Client: My target is a NERD domain-containing protein from Streptomycetaceae, possibly just one domain of it: MGESATLERLQTSGYTNITREVRFKNSQGDVFRADFVAQDPSGNWVAVEVKTGRGASLTDNQRLGYAELGHGGAILNTSRLPGLKKGSNVTMKVEVDLWHCPDCGP

The starting binder is a nanobody: QVQLQESGGGLVQAGGSLRLSCAASGSVSSINSVGWYRQAPGKQRELVAVIAGEITYDADSVKGRFTISRDNAKNTVYLQMDSLRPEDTAVYYCNAVVFFGGPHSYWGQGTQVTVSS

Computed backbone of the complex, before any changes:
Amino acid sequence: MGESATLERLQTSGYTNITREVRFKNSQGDVFRADFVAQDPSGNWVAVEVKTGRGASLTDNQRLGYAELGHGGAILNTSRLPGLKKGSNVTMKVEVDLWHCPDCGP
Amino acid sequence: QVQLQESGGGLVQAGGSLRLSCAASGSVSSINSVGWYRQAPGKQRELVAVIAGEITYDADSVKGRFTISRDNAKNTVYLQMDSLRPEDTAVYYCNAVVFFGGPHSYWGQGTQVTVSS
Repeated sequence: MGESATLERLQTSGYTNITREVRFKNSQGDVFRADFVAQDPSGNWVAVEVKTGRGASLTDNQRLGYAELGHGGAILNTSRLPGLKKGSNVTMKVEVDLWHCPDCGP
Repeated sequence: QVQLQESGGGLVQAGGSLRLSCAASGSVSSINSVGWYRQAPGKQRELVAVIAGEITYDADSVKGRFTISRDNAKNTVYLQMDSLRPEDTAVYYCNAVVFFGGPHSYWGQGTQVTVSS
């Protein structure tokens, strides 16, 4: 439910190359996954984490991963992003979409 | 295009507290994230904490003791350091990442923190 709301936001806000479930490696070699990666209207790559319901939380692995992705870079673990190579060190903007919905699951 | 000025370092007894400030000037609206790093003598610079939008990260060595926060009205990022230990002794640096045709990073000059036993 929240992922559908985020997808709609990205599409209506002019984001392009919207790709789901993008994996990266952090500096410890552990894999973490962004719910979406897309290019904003200025062409900057943005990773988006979707949170729904009460008490949104990230694991320590995700917190490190997103911190590095937004600040110094993380290793891209996919070839699905145009213009970026799997295995390269990439730095992206990081956004968190929090969707509060009484009928949405956890 | 961004300048960073750290402050708040000094000498403190173990168990004490300090608050470091990283004041940003210049093109501050473009700042995506700010990280605090530290470097002790003879050691590599290490990441201590990051704030990026709503996401914060604290390194395992400081988790529960250090808190990163931001005051957008003052364009300042803080590192609240509680329960300080002698091993926290280091020069602390802030670093800002800005997106302008891609990511660019800017460093402050550093502020010394010395924790005595």

How does it sit?

Consultant: Numbering each chain sequentially, the binder's Ser33, Gly35, Tyr37, Val50, Asn95 and Val97 surround the target's helical His71. From CDR2, Ile55 and Tyr57 cover target residues including Arg63, Tyr66 and Ala67, while CDR3 reaches target Thr91 to Lys93. All structures and binding verdicts here come from computation, not experiment.

Client: What about changing the binder's Tyr57 to Trp and His104 to Gln? Tyr57 rests on target Arg63, Leu64 and Ala67, while His104, in CDR3, has no lasting contact.

Consultant: Predicted affinity increases, and this mutant becomes the working design. Trp57 touches the same residues, Gln104 finds no steady partner, and binder Asn32 gains a hydrogen bond to the target's Met92 backbone. The larger ring may cover the helix better, but neither substitution can be credited alone.

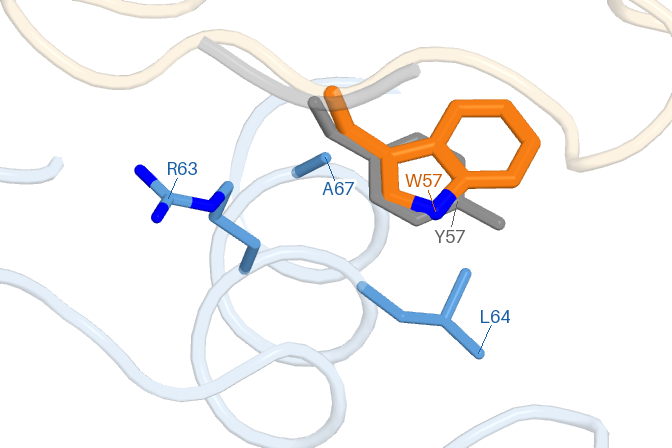
Tyr57 to Trp beside target Arg63, Leu64 and Ala67, with the old side chain gray, the new one orange and target residues blue. Here and below, any dashes link polar atoms that lie close in one sampled model; the text counts only contacts that most of the models share.

Client: And Gly35 to Asp, in CDR1? The glycine now only grazes target His71.

Consultant: That is expected to be a far weaker binder. No reliable pose emerges, perhaps because a charged side chain fits poorly among the residues around His71.

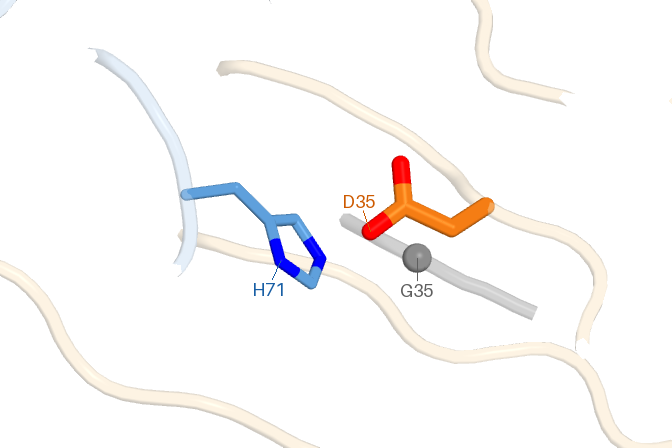
Gly35 to Asp near target His71.

Client: How about Trp57 to Leu, where the ring covers target Arg63, Leu64 and Ala67?

Consultant: It is far inferior by the score, and its placement is uncertain. Leucine is hydrophobic too, so the helix may need a broad, flat partner.

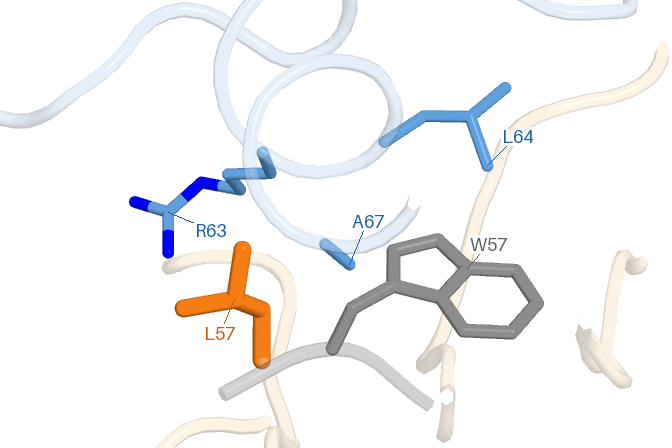
Trp57 to Leu with target Arg63, Leu64 and Ala67.

Client: And Trp57 to Asn, against those same three residues?

Consultant: Predicted affinity decreases sharply, with no dependable pose. A short polar amide probably cannot replace the ring's packing surface.

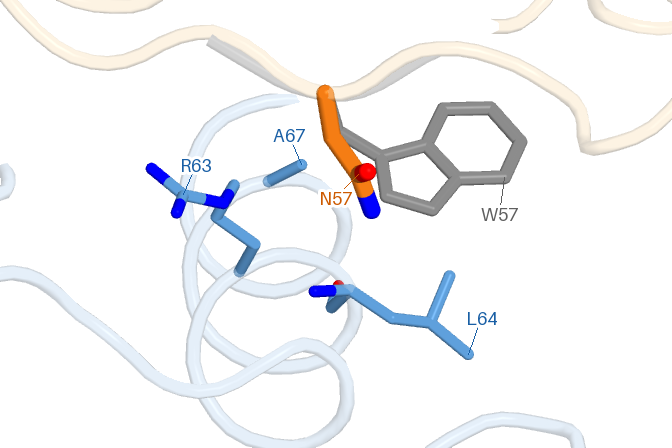
Trp57 to Asn, overlaid on the working design's pose, with target Arg63, Leu64 and Ala67.

Client: Suppose Trp57 to Leu, on that helix, comes with Val97 to Ala in CDR3, where valine touches target His71?

Consultant: The pair is expected to bind far more weakly and cannot be placed reliably. Leu57 does that alone, so Ala97's effect is unknown.

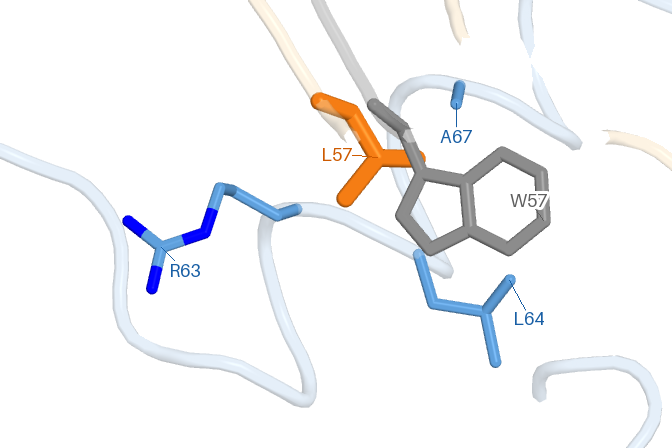
Trp57 to Leu in the double mutant, with target Arg63, Leu64 and Ala67.

Client: Pro103, also in CDR3, leans on target Thr91. What does Pro103 to Leu do?

Consultant: Predicted affinity falls steeply, leaving no trustworthy contacts to inspect. Proline's rigidity may help shape the loop.

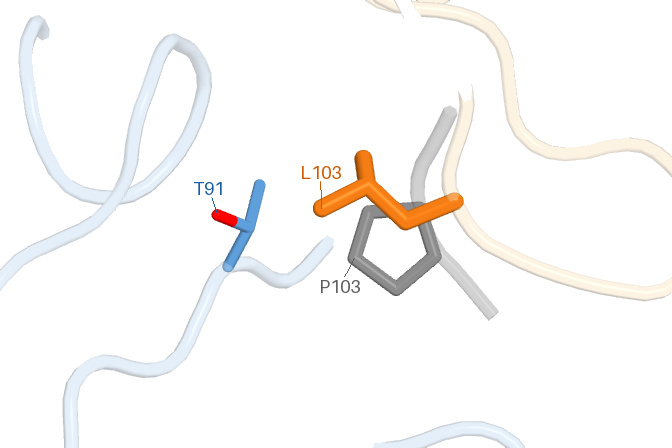
Pro103 to Leu near target Thr91.

Client: What of Gly35 to Ser with Phe99 to Lys? The glycine brushes target His71, and the CDR3 phenylalanine lies across target Thr91, Met92 and Lys93.

Consultant: This mutant is far inferior by the score, with an unresolved pose. Trading a ring for a positive charge near Lys93 could hurt, but Ser35 may also be responsible.

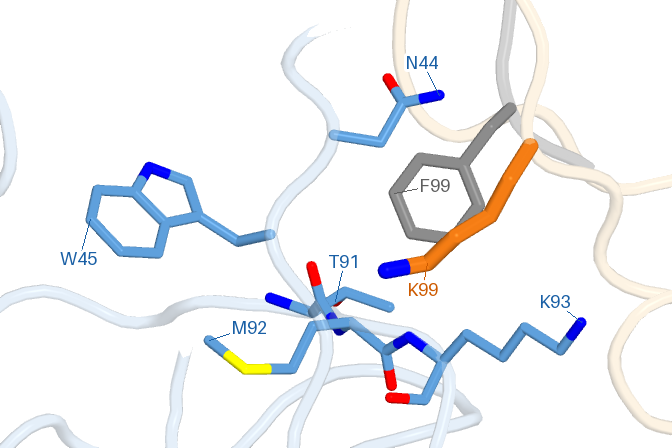
Phe99 to Lys with target Asn44, Trp45, Thr91, Met92 and Lys93.

Client: And Gly35 to Gln, at that light contact with target His71?

Consultant: A far weaker binder is expected, with no convincing pose. Glutamine is neutral, so size may matter here beyond charge.

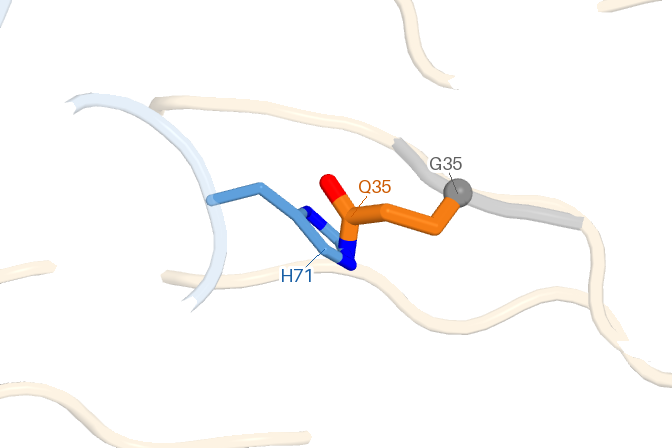
Gly35 to Gln, overlaid on the working design's pose, near target His71.

Client: What about Gly35 to Ser alone, beside the same histidine?

Consultant: Predicted affinity decreases greatly. Ser35 packs against target His71 and hydrogen-bonds to it, but binder Val50 loses its His71 contact and binder Asn32 its bond to target Met92. Even a small side chain seems to disturb its neighbours, costing more than its new bond provides.

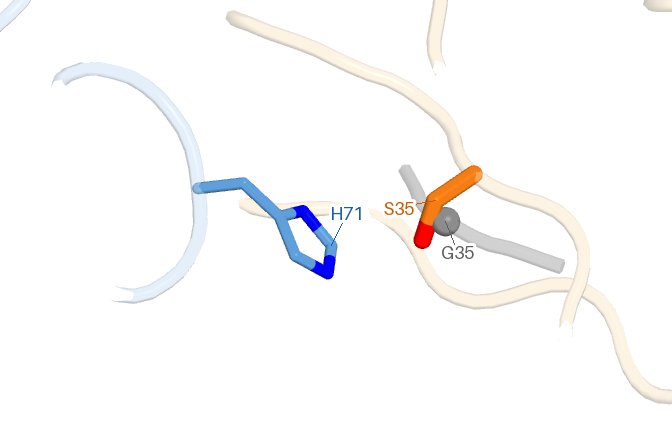
Gly35 to Ser beside target His71.

Client: Asn32, in CDR1, hydrogen-bonds to the target backbone at Gly70 and Met92 and touches Lys93. What happens with Asn32 to Leu?

Consultant: It is much inferior by the score, and its position is unclear. Leucine is similar in size but its side chain cannot hydrogen-bond, which suggests the amide acts as an anchor.

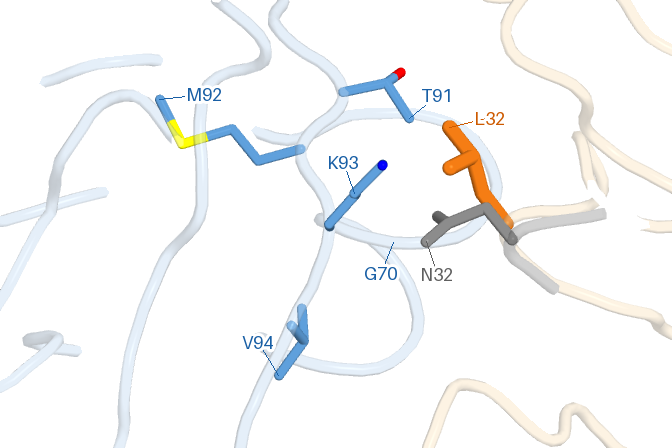
Asn32 to Leu, overlaid on the working design's pose, with target Gly70 and Thr91 to Val94.

Client: And Gly35 to Thr, where the glycine skims target His71?

Consultant: It is expected to be a weaker binder, so the working design stands. The nanobody adopts a different pose, with Thr35 just reaching target Leu64. Like the other substitutions here, this suggests little spare room beside His71.

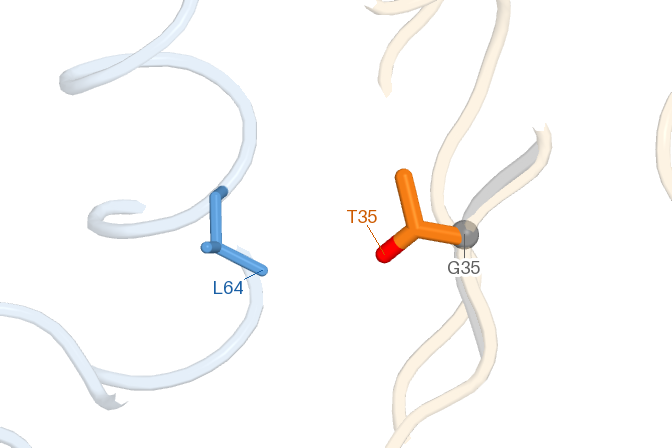
Gly35 to Thr near target Leu64, with the working design overlaid on the mutant's pose.

Client: Ala52, in CDR2, has no consistent target contact. What about Ala52 to Val?

Consultant: Predicted affinity increases, and Val52 joins the working design. It meets target Gly70 and Val94, so its two extra carbons probably fill space that alanine leaves empty.

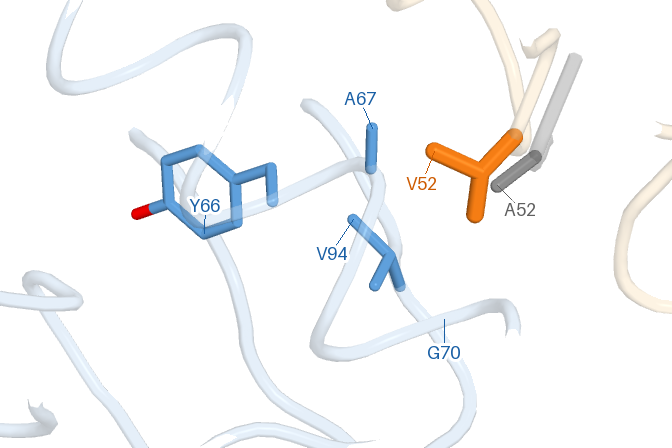
Ala52 to Val with target Tyr66, Ala67, Gly70 and Val94.

Client: Its neighbour Gly53 also lacks a steady contact. How does Gly53 to Ala fare?

Consultant: It is superior by the score and is carried forward. Ala53 rests on target Val94, and binder Asn32 gains a hydrogen bond to that residue's backbone. The methyl group may both add packing and steady the loop.

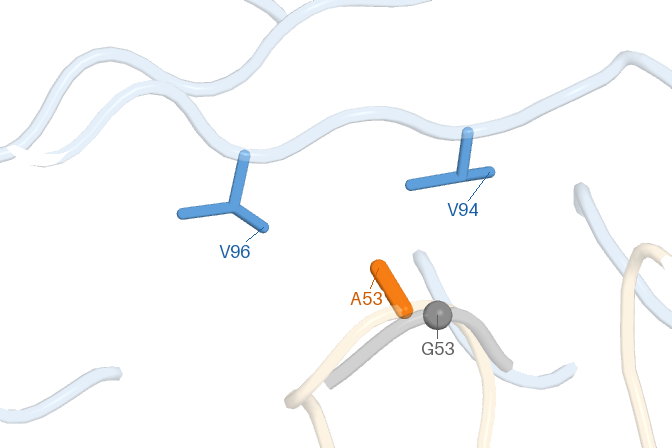
Gly53 to Ala with target Val94 and Val96.

Client: And Val50 to Leu? This CDR2 valine sits against target Ala67 and His71.

Consultant: Predicted affinity decreases, so valine stays. Leu50 keeps both contacts and adds target Glu68, while binder Val52 picks up target Ala67 and regains Gly70. However, binder Trp57 loses Ala67, so the longer side chain may nudge the ring from its seat.

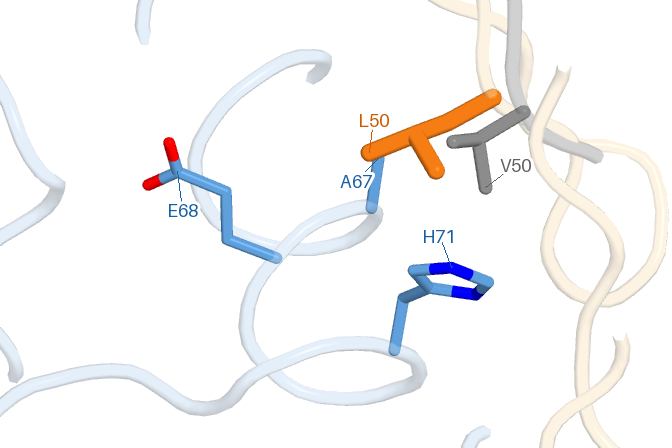
Val50 to Leu with target Ala67, Glu68 and His71.

Client: Ile55 now nestles among target Leu58, Arg63, Tyr66 and Val96. What does Ile55 to Phe give?

Consultant: It is expected to be a far weaker binder. Phe55 loses target Arg63, keeps the others and adds Glu49 and Val94. The contacts alone do not explain so large a drop, though the rigid ring may fit this patch poorly.

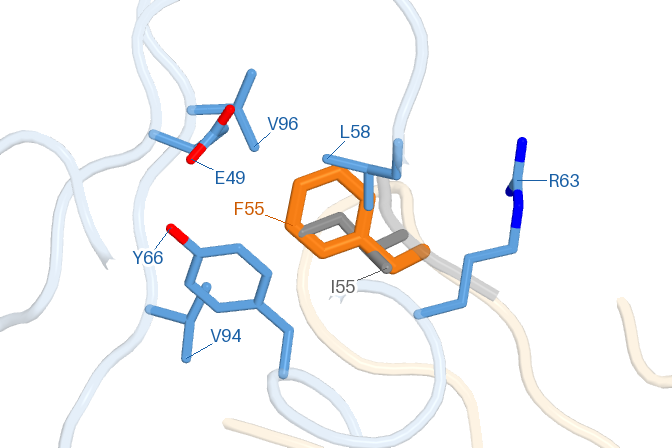
Ile55 to Phe with target Glu49, Leu58, Arg63, Tyr66, Val94 and Val96.

Client: And Trp57 to Arg, with the ring still on target Arg63, Leu64 and Ala67?

Consultant: That mutant is far inferior by the score. The pose shifts, and Arg57 hardly reaches target Leu64. Target Ala67 gains contact with binder Val52 but loses Val50, and binder Asn95 stops packing against target His71. Lost ring packing probably matters, as with Leu and Asn, and repulsion from target Arg63 may add to it.

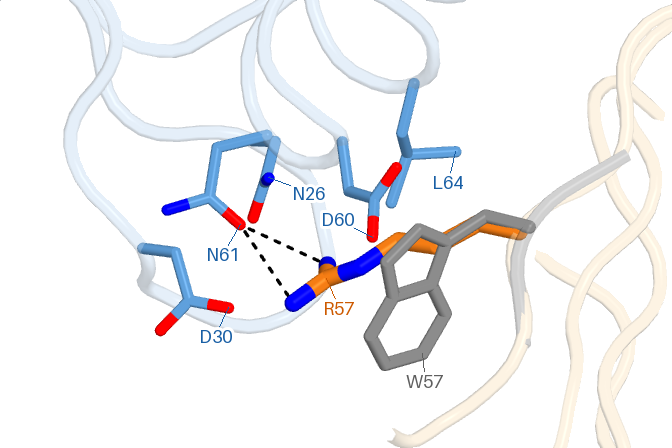
Trp57 to Arg with target Asn26, Asp30, Asp60, Asn61 and Leu64, the working design overlaid on the mutant's pose.

Client: Which design comes out best overall?

Consultant: The one carrying Tyr57 to Trp, His104 to Gln, Ala52 to Val and Gly53 to Ala: QVQLQESGGGLVQAGGSLRLSCAASGSVSSINSVGWYRQAPGKQRELVAVIVAEITWDADSVKGRFTISRDNAKNTVYLQMDSLRPEDTAVYYCNAVVFFGGPQSYWGQGTQVTVSS

It is expected to be a far stronger binder than the starting design, and its interface is modelled with confidence.

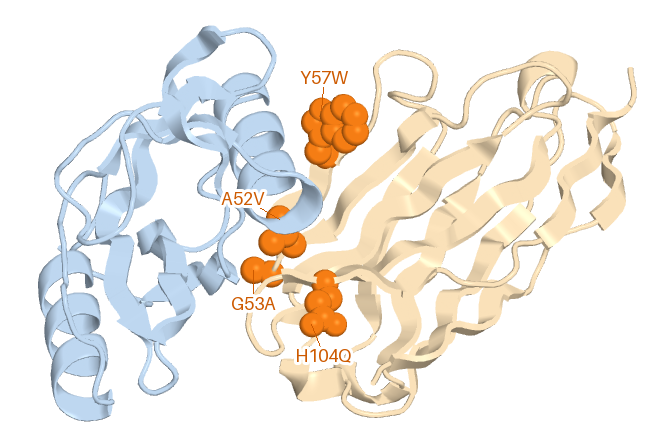
The whole final complex, with the target pale blue, the binder pale orange and side chains that differ from the start as orange spheres.

Client: So what does this target want from a binder?

Consultant: The predictions favor a snug enclosure for target His71, with hydrogen bonds from binder Ser33, Tyr37 and Asn95, packing from Val50 and Val97, and no side chain at position 35. They favor the binder's Asn32 amide for bonding to the target backbone at Gly70, Met92 and Val94.

In CDR2, they favor a broad aromatic ring at 57 against the helix, branched isoleucine at 55, and small hydrophobic side chains at 52 and 53 against target Val94. In CDR3, they favor keeping Pro103 and probably Phe99, although no mutant isolates the latter.

They argue against leucine, asparagine or arginine at binder position 57, leucine at 32 or 103, and extra bulk at 35, 50 or 55. Modest growth where CDR2 lacks contact raises predicted affinity, whereas enlarging residues that already fit can lower it even as new contacts appear.